User: The target is a bacterial CENP-V/GFA domain-containing protein.

Target sequence: MGLTGGCQCGAIRYEVEGDPLTHALCHCIDCRRSAGAPMVAWTMFPTEAIRITGAPTTYASSTHGRRMFCSTCGTGLFYTNDQNLPGITDIQSATFDDPDAVPAQAHVQTADRIGWMENAHELPSFERYPPQD

Starting minibinder sequence: GKELARATVEMFYLAKKYMTLEDYKELKEAEKKGDRTKVMRKIMKRLVKEHPKDSKVLKKALNDEEFLAQFDNPAFFQSIAFGALARHKKNQ

In silico complex, binder last:
Amino acid sequence: MGLTGGCQCGAIRYEVEGDPLTHALCHCIDCRRSAGAPMVAWTMFPTEAIRITGAPTTYASSTHGRRMFCSTCGTGLFYTNDQNLPGITDIQSATFDDPDAVPAQAHVQTADRIGWMENAHELPSFERYPPQD
Amino acid sequence: GKELARATVEMFYLAKKYMTLEDYKELKEAEKKGDRTKVMRKIMKRLVKEHPKDSKVLKKALNDEEFLAQFDNPAFFQSIAFGALARHKKNQ
């Protein structure tokens, strides 16, 4: 079973073999700022299970942390940390062609969660734009 | 190195397949006490013994100080435990 995905513009594509080791929603400050989003969904894979087409740009977010993204369209794609997670590559699972293929398992780093995200599911919801007045 | 990376992946697979809810609870308590490395090593040694065909390099790595230092990181610990928690919920 393989999963596929890539950036918004198509310049970077990836293909993974097998299921992810974990799938978590991270609320930490670094992830939120990196993606410009209230949380980020990550799937961990053995690095050797991933084949990448295209050349992502790397940002050294810390001594050992590396965030990889498409410099053409800005899409964040991968994260590695060879000290904390040797042999592992995180993929932002929202960038899968079929993001429903593997469900998320847990929220992590909720100590940094934006307060209103705790009850975001209770907000009014609209399938498209809300009604105009 | 490369052997460290292989051992890390093996540990994730063993935890995903075999770590129990009781193992998770023990790790959670160890985090409060600062005993995380000792308890994780104990759990992984048990899993390697019970499932030897699922670990080719992890047994040796559990005696390697560089490998064991990873368990001092809370993010690493949290990542390893998700499989056990998810499997328990699926079976209920």
């Amino acid at each position: 079973m393989g999963l596929t995905g890539g950036c918004q513009c198509g310049a970077i594509r990836y293909e993974v073999e097998g299921d992810p080791l974990t799938h978590a929603l991270c609320h930490c400050i670094d992830c939120r700022r990196s993606a410009g989003a209230p949380m980020v969904a990550w799937t961990m894979f053995p690095t050797e299970a991933i084949r990448i087409t295209g050349a992502p740009t790397t940002y050294a977010s810390s001594t050992h942390g590396r965030r990889m993204f498409c410099s053409t369209c800005g899409t964040g794609l991968f994260y590695t940390n060879d000290q904390n997670l040797p042999g592992i590559t995180d993929i932002q699972s929202a960038t899968f062609d079929d993001p429903d293929a593997v469900p998320a398992q847990a929220h992590v780093q909720t100590a940094d969660r934006i307060g209103w995200m705790e009850n975001a599911h209770e907000l009014p919801s609209f399938e498209r734009y809300p009604p105009q007045d | 190195g490369k052997e460290l990376a292989r051992a890390t992946v093996e540990m994730f697979y063993l935890a995903k397949k075999y770590m129990t809810l009781e193992d998770y609870k023990e790790l959670k308590e160890a985090e409060k006490k600062g005993d995380r490395t000792k308890v994780m090593r104990k759990i992984m040694k048990r899993l390697v013994k019970e499932h030897p065909k699922d670990s080719k390099v992890l047994k040796k790595a559990l005696n390697d100080e560089e490998f064991l230092a990873q368990f001092d990181n809370p993010a690493f610990f949290q990542s390893i435990a998700f499989g056990a928690l998810a499997r328990h919920k699926k079976n209920q």

Reply: All structures and effects discussed here are a model's predictions, plausible but untested by experiment.

User: Binder Val9, in helix 1, rests against target Pro46. What does V9E do to predicted affinity?

Reply: It reduces it sharply, and the model finds no reliable binding arrangement. A charged carboxylate probably suits this nonpolar contact poorly. The starting design remains the template, the best so far on which each variant is built.

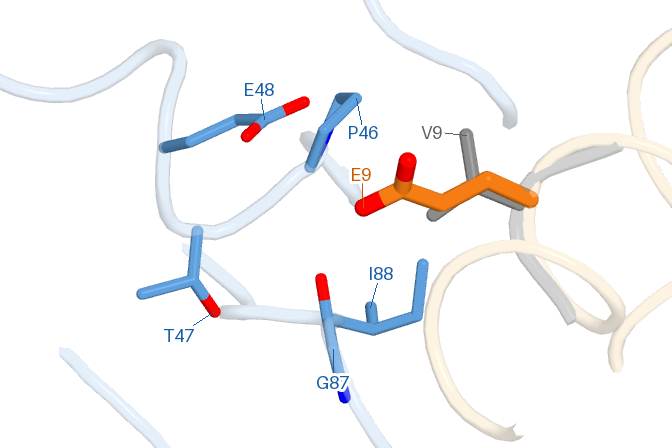
V9E overlaid on the earlier pose, with the old side chain gray, the new one orange, and target residues including Pro46, Glu48 and Ile88 blue. Throughout, dashed lines are the polar contacts of just the one model drawn; the discussion ignores those that don't recur across predictions.

User: Binder Gln70, in helix 5, lies against target Pro86. True or false: Q70E changes predicted binding very little.

Reply: False; predicted binding deteriorates. The glutamate leaves target Pro86 and only grazes Gln83 and Asn84, suggesting that a charge is unwelcome beside the proline ring.

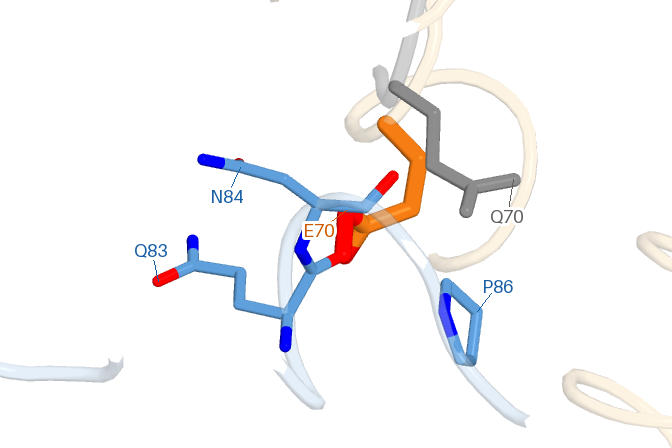
Q70E with target Gln83, Asn84 and Pro86.

User: Does Q70F, at that same contact with target Pro86, make this a weaker binder?

Reply: No, expected binding is about unchanged, so the template stays. The phenylalanine meets target Gln83 and Pro86. Gains and losses elsewhere may cancel: binder Ala75 picks up target Asn84, for instance, while binder Phe82 loses target Val108.

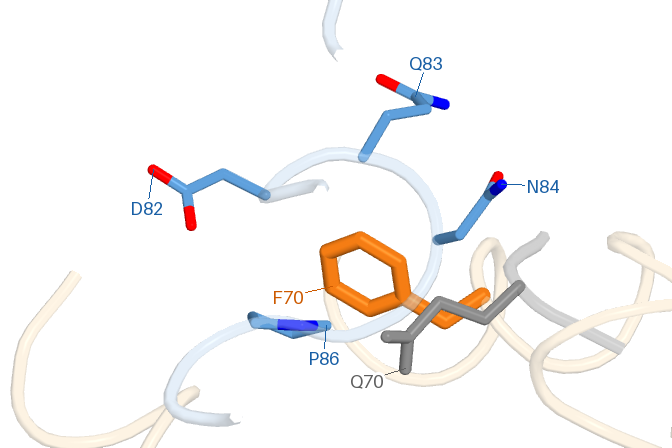
Q70F with target Asp82, Gln83, Asn84 and Pro86.

User: Would you keep or drop Q70L, another replacement for that glutamine?

Reply: Keep it; predicted binding improves, and this becomes the template. Leucine retains target Pro86, and binder Thr8 gains target Ile88. A medium-sized aliphatic side chain probably fits the proline better than a polar group or a bulky ring.

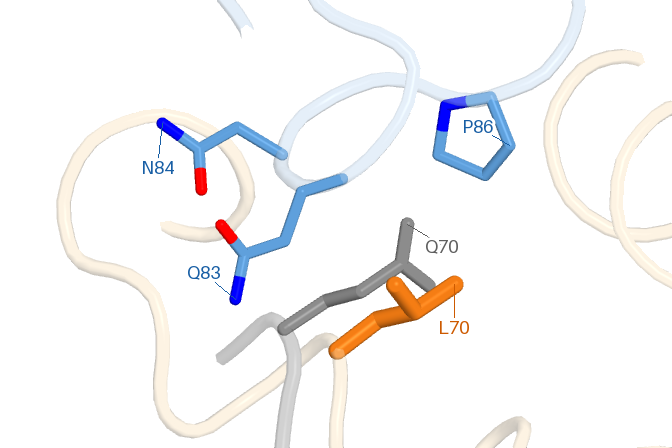
Q70L with target Gln83, Asn84 and Pro86.

User: Binder Ala86, in helix 6, contacts target Gln105. What does A86L do to affinity?

Reply: It raises predicted affinity and joins the template. Leucine spans target Thr22 and Gln105, and that extra reach likely outweighs a few contacts lost elsewhere. Binder Ser79 also switches from target Met44 to Leu85.

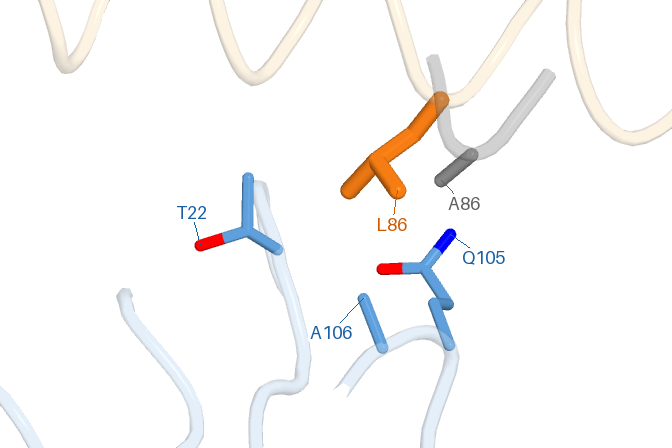
A86L with target Thr22, Gln105 and Ala106.

User: Binder Lys16, in helix 1, hydrogen-bonds to the backbone of target Pro20. True or false: K16Q makes little difference to binding.

Reply: True, as modelled. Glutamine bonds to the backbone of target Leu21 instead, apparently an even trade. The template keeps lysine.

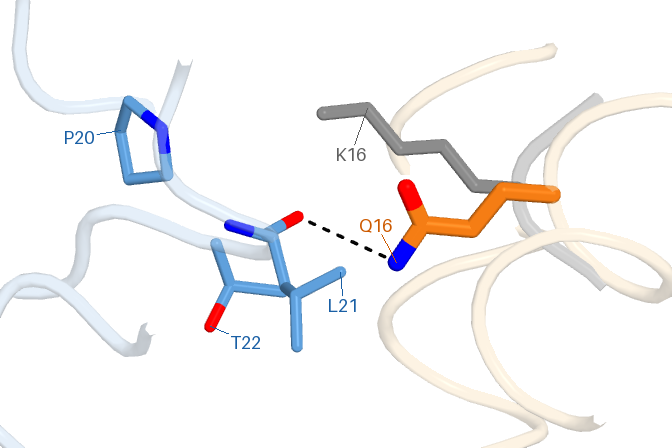
K16Q with target Pro20, Leu21 and Thr22.

User: Binder Asn63, in helix 4, has no lasting contact with the target. Does N63K weaken binding?

Reply: No, computed binding is much the same, probably because lysine doesn't engage the target either. The substitution is not carried forward.

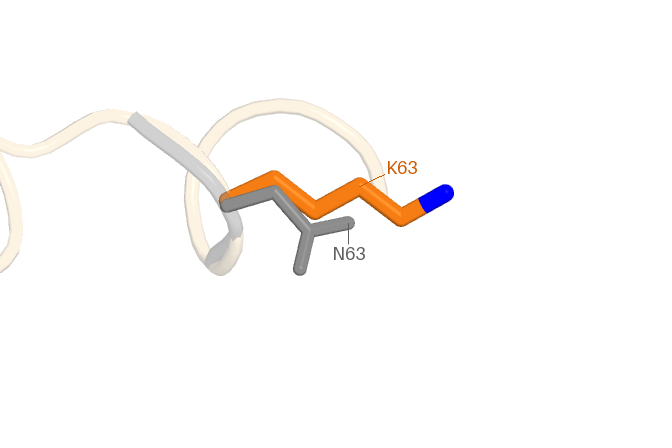
N63K, with no target residue near enough to draw.

User: Binder Ala5, in helix 1, brushes target Pro86 and Gly87. Would you keep the A5T variant or drop it?

Reply: Drop it; predicted binding suffers badly. The binder docks differently, leaving threonine without a stable target contact. Branching next to the backbone may fit poorly where this helix passes close to the target loop.

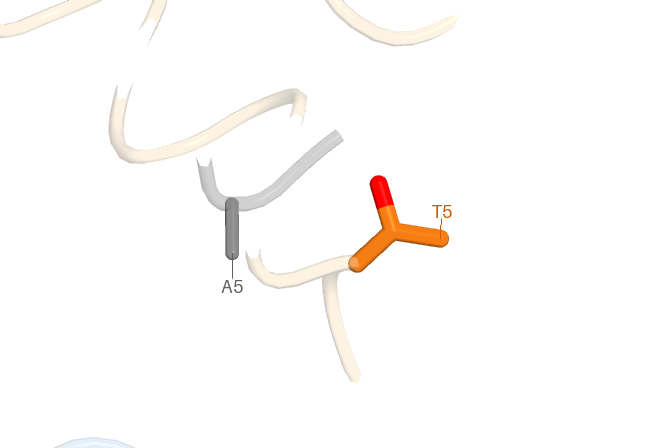
A5T, with the old binder overlaid on the new pose and no target residue near enough to draw.

User: In binder helix 1, Arg6 grazes target Glu48, Thr8 grazes target Pro86 and Ile88, and Lys16 bonds to target Pro20. Binder Asn73, in a loop, hydrogen-bonds to target Asn84. What do R6F, T8S, K16R and N73R together do to affinity?

Reply: They greatly reduce predicted affinity, so the template stands. No dependable complex emerges, which leaves no contacts to show which substitution is responsible.

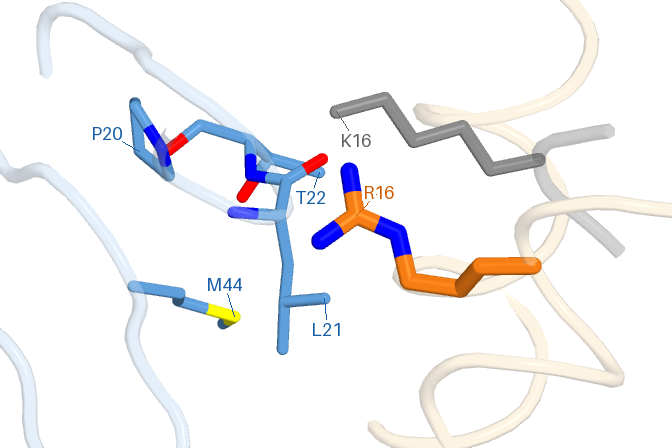
K16R overlaid on the earlier pose, with target Pro20, Leu21, Thr22 and Met44.

User: Binder Leu4, in helix 1, lightly touches target Pro86. True or false: L4K changes binding very little.

Reply: True in the predictions, and leucine stays. Lysine lies against target Pro86, and binder Asn73 settles against target Asn84. The hydrocarbon stretch of lysine can probably stand in for leucine.

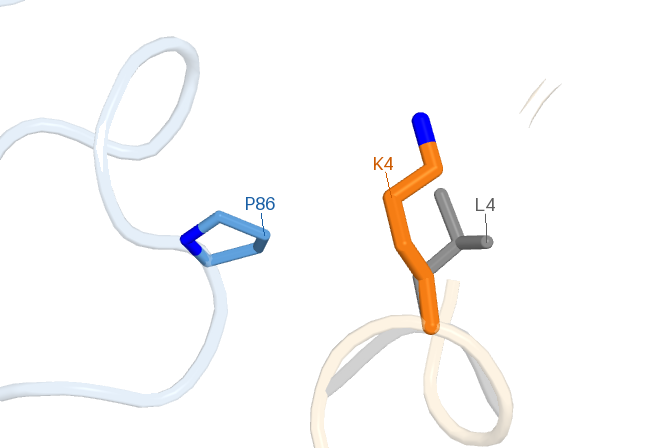
L4K with target Pro86.

User: In binder helix 1, Phe12 contacts target Leu21, Met44, Leu85 and Ile88, and binder Tyr13 shares target Leu21. In binder helix 6, Phe82 covers target Thr22, Ala24, Ala106 and Val108, while binder Leu86 meets target Thr22 and Gln105. Does combining F12V, Y13H, F82Y and L86E make a weaker binder?

Reply: Yes, it is predicted to be far weaker and is dropped. The model cannot place it with confidence. Making these side chains smaller or more polar plausibly undermines both hydrophobic patches, though the effects can't be separated.

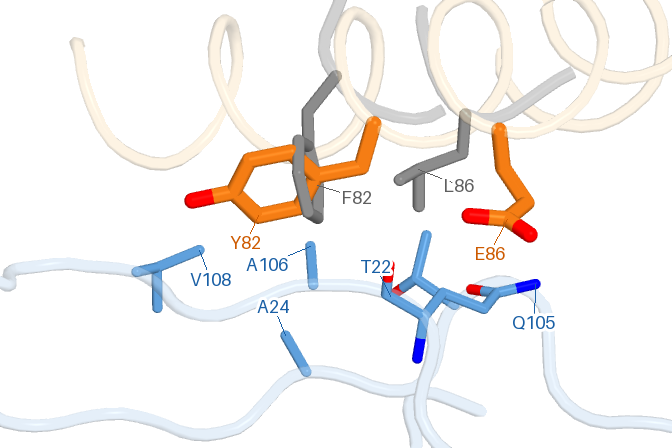
F82Y and L86E with target Thr22, Ala24, Gln105, Ala106 and Val108.

User: Back at binder Ala5, which skims target Pro86 and Gly87, would you keep or drop A5E?

Reply: Either way; predicted binding hardly shifts, and the template retains alanine. Glutamate rests against both residues. Since a longer side chain is tolerated, threonine's problem seems to be shape rather than size.

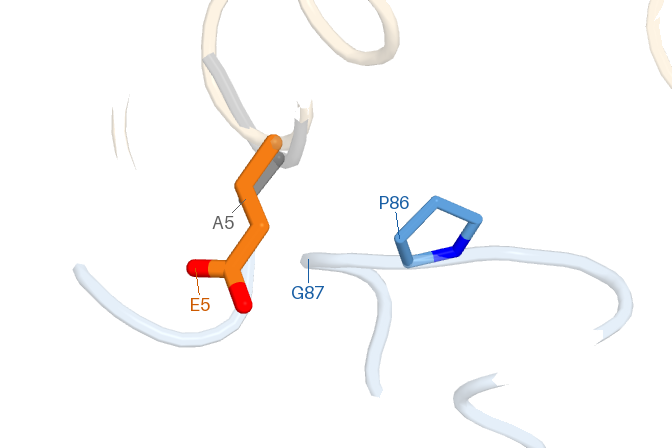
A5E with target Pro86 and Gly87.

User: Binder Ala5 skims that same loop and binder Tyr13 contacts target Leu21. Binder Thr37, in helix 3, has no steady partner, and binder Ser79, in helix 6, meets target Leu85. What do A5G, Y13R, T37V and S79M do to affinity?

Reply: They raise predicted affinity, and all enter the template. Methionine reaches target Met44 as well as Leu85. Glycine still skims the loop, arginine only grazes target Leu21 and Pro46, and valine stays unengaged. Binder Arg6 now leans on target Glu48, while binder Phe12 loses target Ile88. Methionine's added hydrophobic packing is a plausible cause, but no variant isolates it.

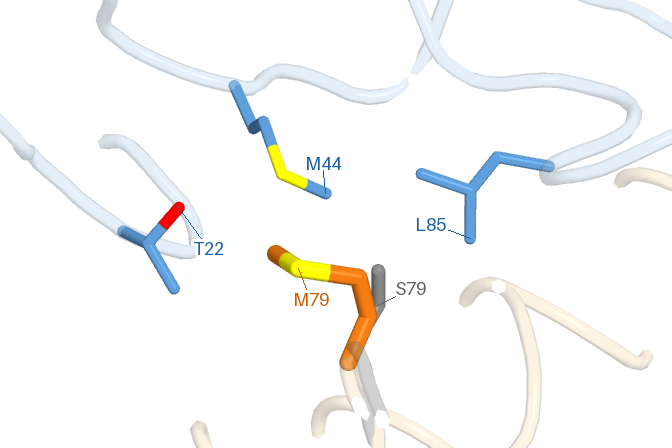
S79M with target Thr22, Met44 and Leu85.

User: Binder Leu70 contacts target Pro86. Along binder helix 6, Ala75 meets target Asn84, Met79 meets target Met44 and Leu85, and Leu86 meets target Thr22 and Gln105. True or false: L70E, A75T, M79G and L86T together change binding very little.

Reply: False; predicted binding deteriorates severely, and the template holds. Binder Glu70 merely brushes target Gln83 and Asn84, and binder Gly79 scarcely reaches target Thr22. Binder Thr75 moves to target Leu85, binder Thr86 keeps only target Gln105, and binder Arg6 loses its salt bridge to target Glu48. Reduced nonpolar packing at several sites is the likely cost.

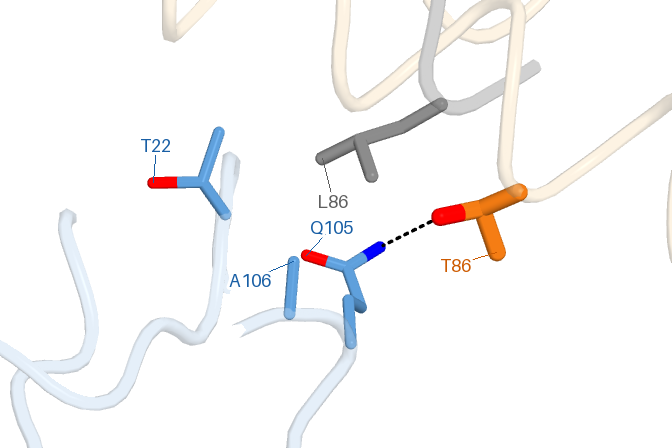
L86T with target Thr22, Gln105 and Ala106.

User: The template has that Arg6 salt bridge, Leu70 on target Pro86, Phe76 of helix 6 on target Asn84, and Phe82 on target Thr22, Ala24, Ala106 and Val108. Do R6Y, L70G, F76Y and F82Y weaken binding?

Reply: Yes, modelled binding is far weaker, so they are discarded. The binder shifts: its Tyr6 hardly reaches target Glu48, its Gly70 holds nothing, its Tyr76 meets target Leu85, and its Tyr82 retains only target Ala106. The hydroxyl may suit that largely nonpolar patch poorly, but the lost salt bridge and leucine could matter as much.

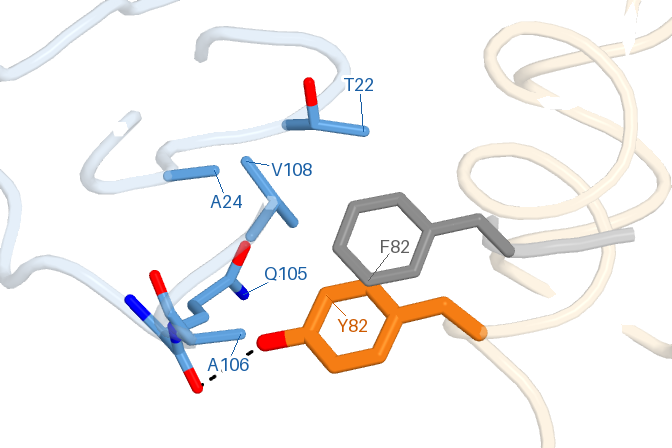
F82Y with target Thr22, Ala24, Gln105, Ala106 and Val108.

User: Binder Met40, in helix 3, makes no consistent target contact. Would you keep or drop M40L?

Reply: Either way; expected binding stays level, and methionine remains. Leucine also misses the target, so this looks like a conservative swap outside the interface.

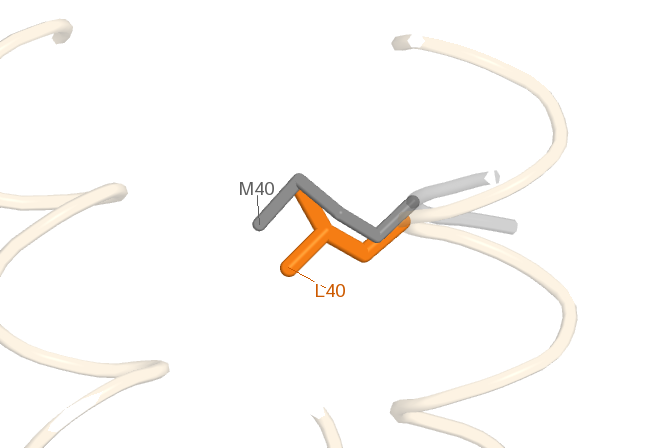
M40L, with no target residue near enough to draw.

User: Binder Phe76 rests on target Asn84. What does F76L alone do to affinity?

Reply: It reduces predicted affinity, so phenylalanine stays. Leucine only brushes target Asn84 and Leu85, probably covering this loop less well than the ring does. Binder Thr8 gains target Pro86 and binder Phe12 regains target Ile88, without making up the difference.

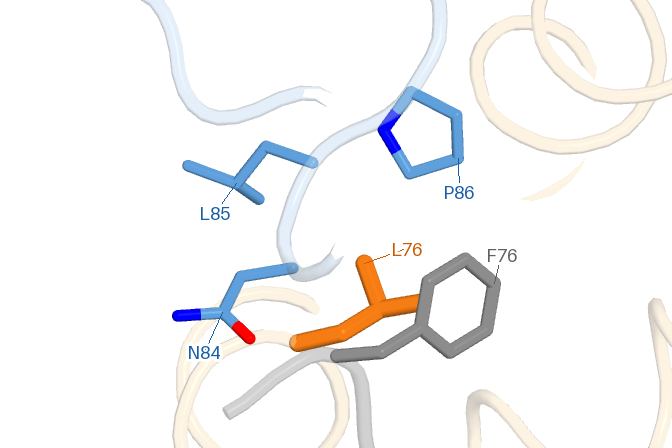
F76L with target Asn84, Leu85 and Pro86.

User: Binder Gly83, in helix 6, has no stable target contact. True or false: G83I changes binding very little.

Reply: False; predicted binding improves, giving a new template. Isoleucine settles against target Thr22, probably filling space that glycine leaves empty, and may also steady the helix. Binder Phe12 recovers target Ile88, although binder Phe76 loses target Asn84 and binder Lys16 loses a hydrogen bond to the backbone of target Leu21.

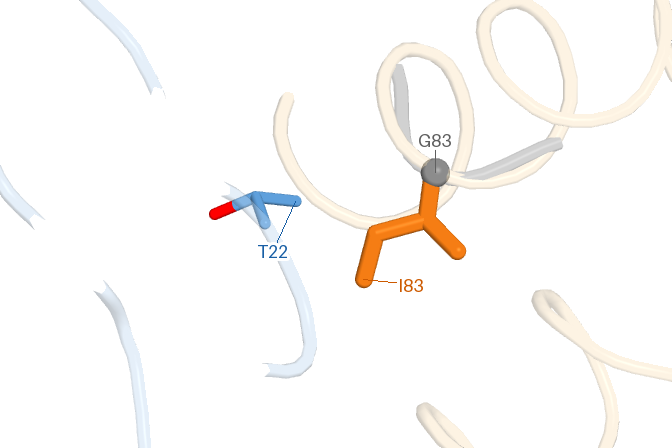
G83I with target Thr22.

User: Binder Leu4 and Leu70 both contact target Pro86, binder Phe12 sits among target Leu21, Met44, Leu85 and Ile88, and binder Asn73 hydrogen-bonds to target Asn84. Does combining L4F, F12W, L70A and N73E make a weaker binder?

Reply: Yes, far weaker by prediction, so it is dropped. No trustworthy docking emerges. Tryptophan may crowd its patch and alanine may fall short of the proline, but there are no contacts to confirm either idea.

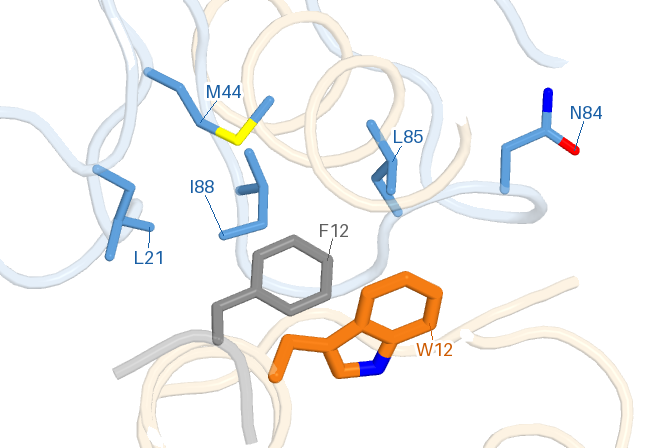
F12W overlaid on the earlier pose, with target Leu21, Met44, Asn84, Leu85 and Ile88.

User: Which design is best overall?

Reply: The template carrying A5G, Y13R, T37V, Q70L, S79M, G83I and A86L. It is predicted to bind far better than the starting design, with a confidently modelled interface.

Its sequence: GKELGRATVEMFRLAKKYMTLEDYKELKEAEKKGDRVKVMRKIMKRLVKEHPKDSKVLKKALNDEEFLALFDNPAFFQMIAFIALLRHKKNQ

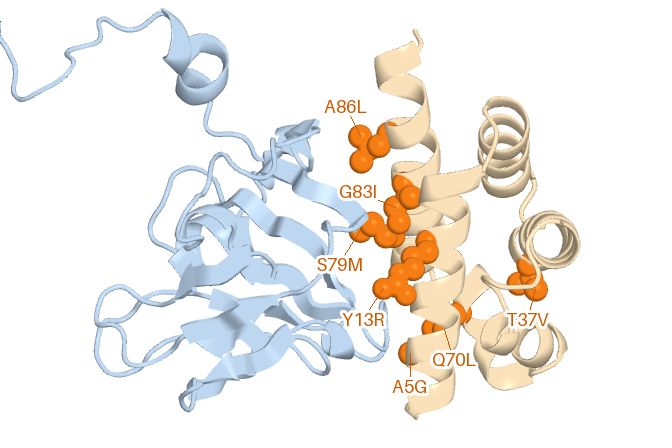
The final complex, with the target pale blue, the binder pale orange, and side chains that differ from the start as orange spheres.

User: What does this target want from a binder?

Reply: The predictions favor broad nonpolar packing from binder helices 1, 5 and 6. Binder Phe12 covers target Leu21, Met44, Leu85 and Ile88, with binder Met79 sharing that patch, while binder Phe82 covers target Thr22, Ala24, Ala106 and Val108. Those binder positions change only in combinations, so their exact needs are inferred. Single substitutions give firmer support to binder Val9 on target Pro46, binder Leu70 on target Pro86, binder Ile83 and Leu86 around target Thr22, and phenylalanine over leucine at binder position 76.

Polar links complete the modelled interface: binder Arg6 to target Glu48, binder Asn73 to target Asn84, and binder Lys16 to the target backbone, where glutamine also serves.

The predictions argue against glutamate at binder positions 9 and 70, threonine at binder position 5, and combinations that shrink the nonpolar contacts or replace binder Phe12 or Phe82.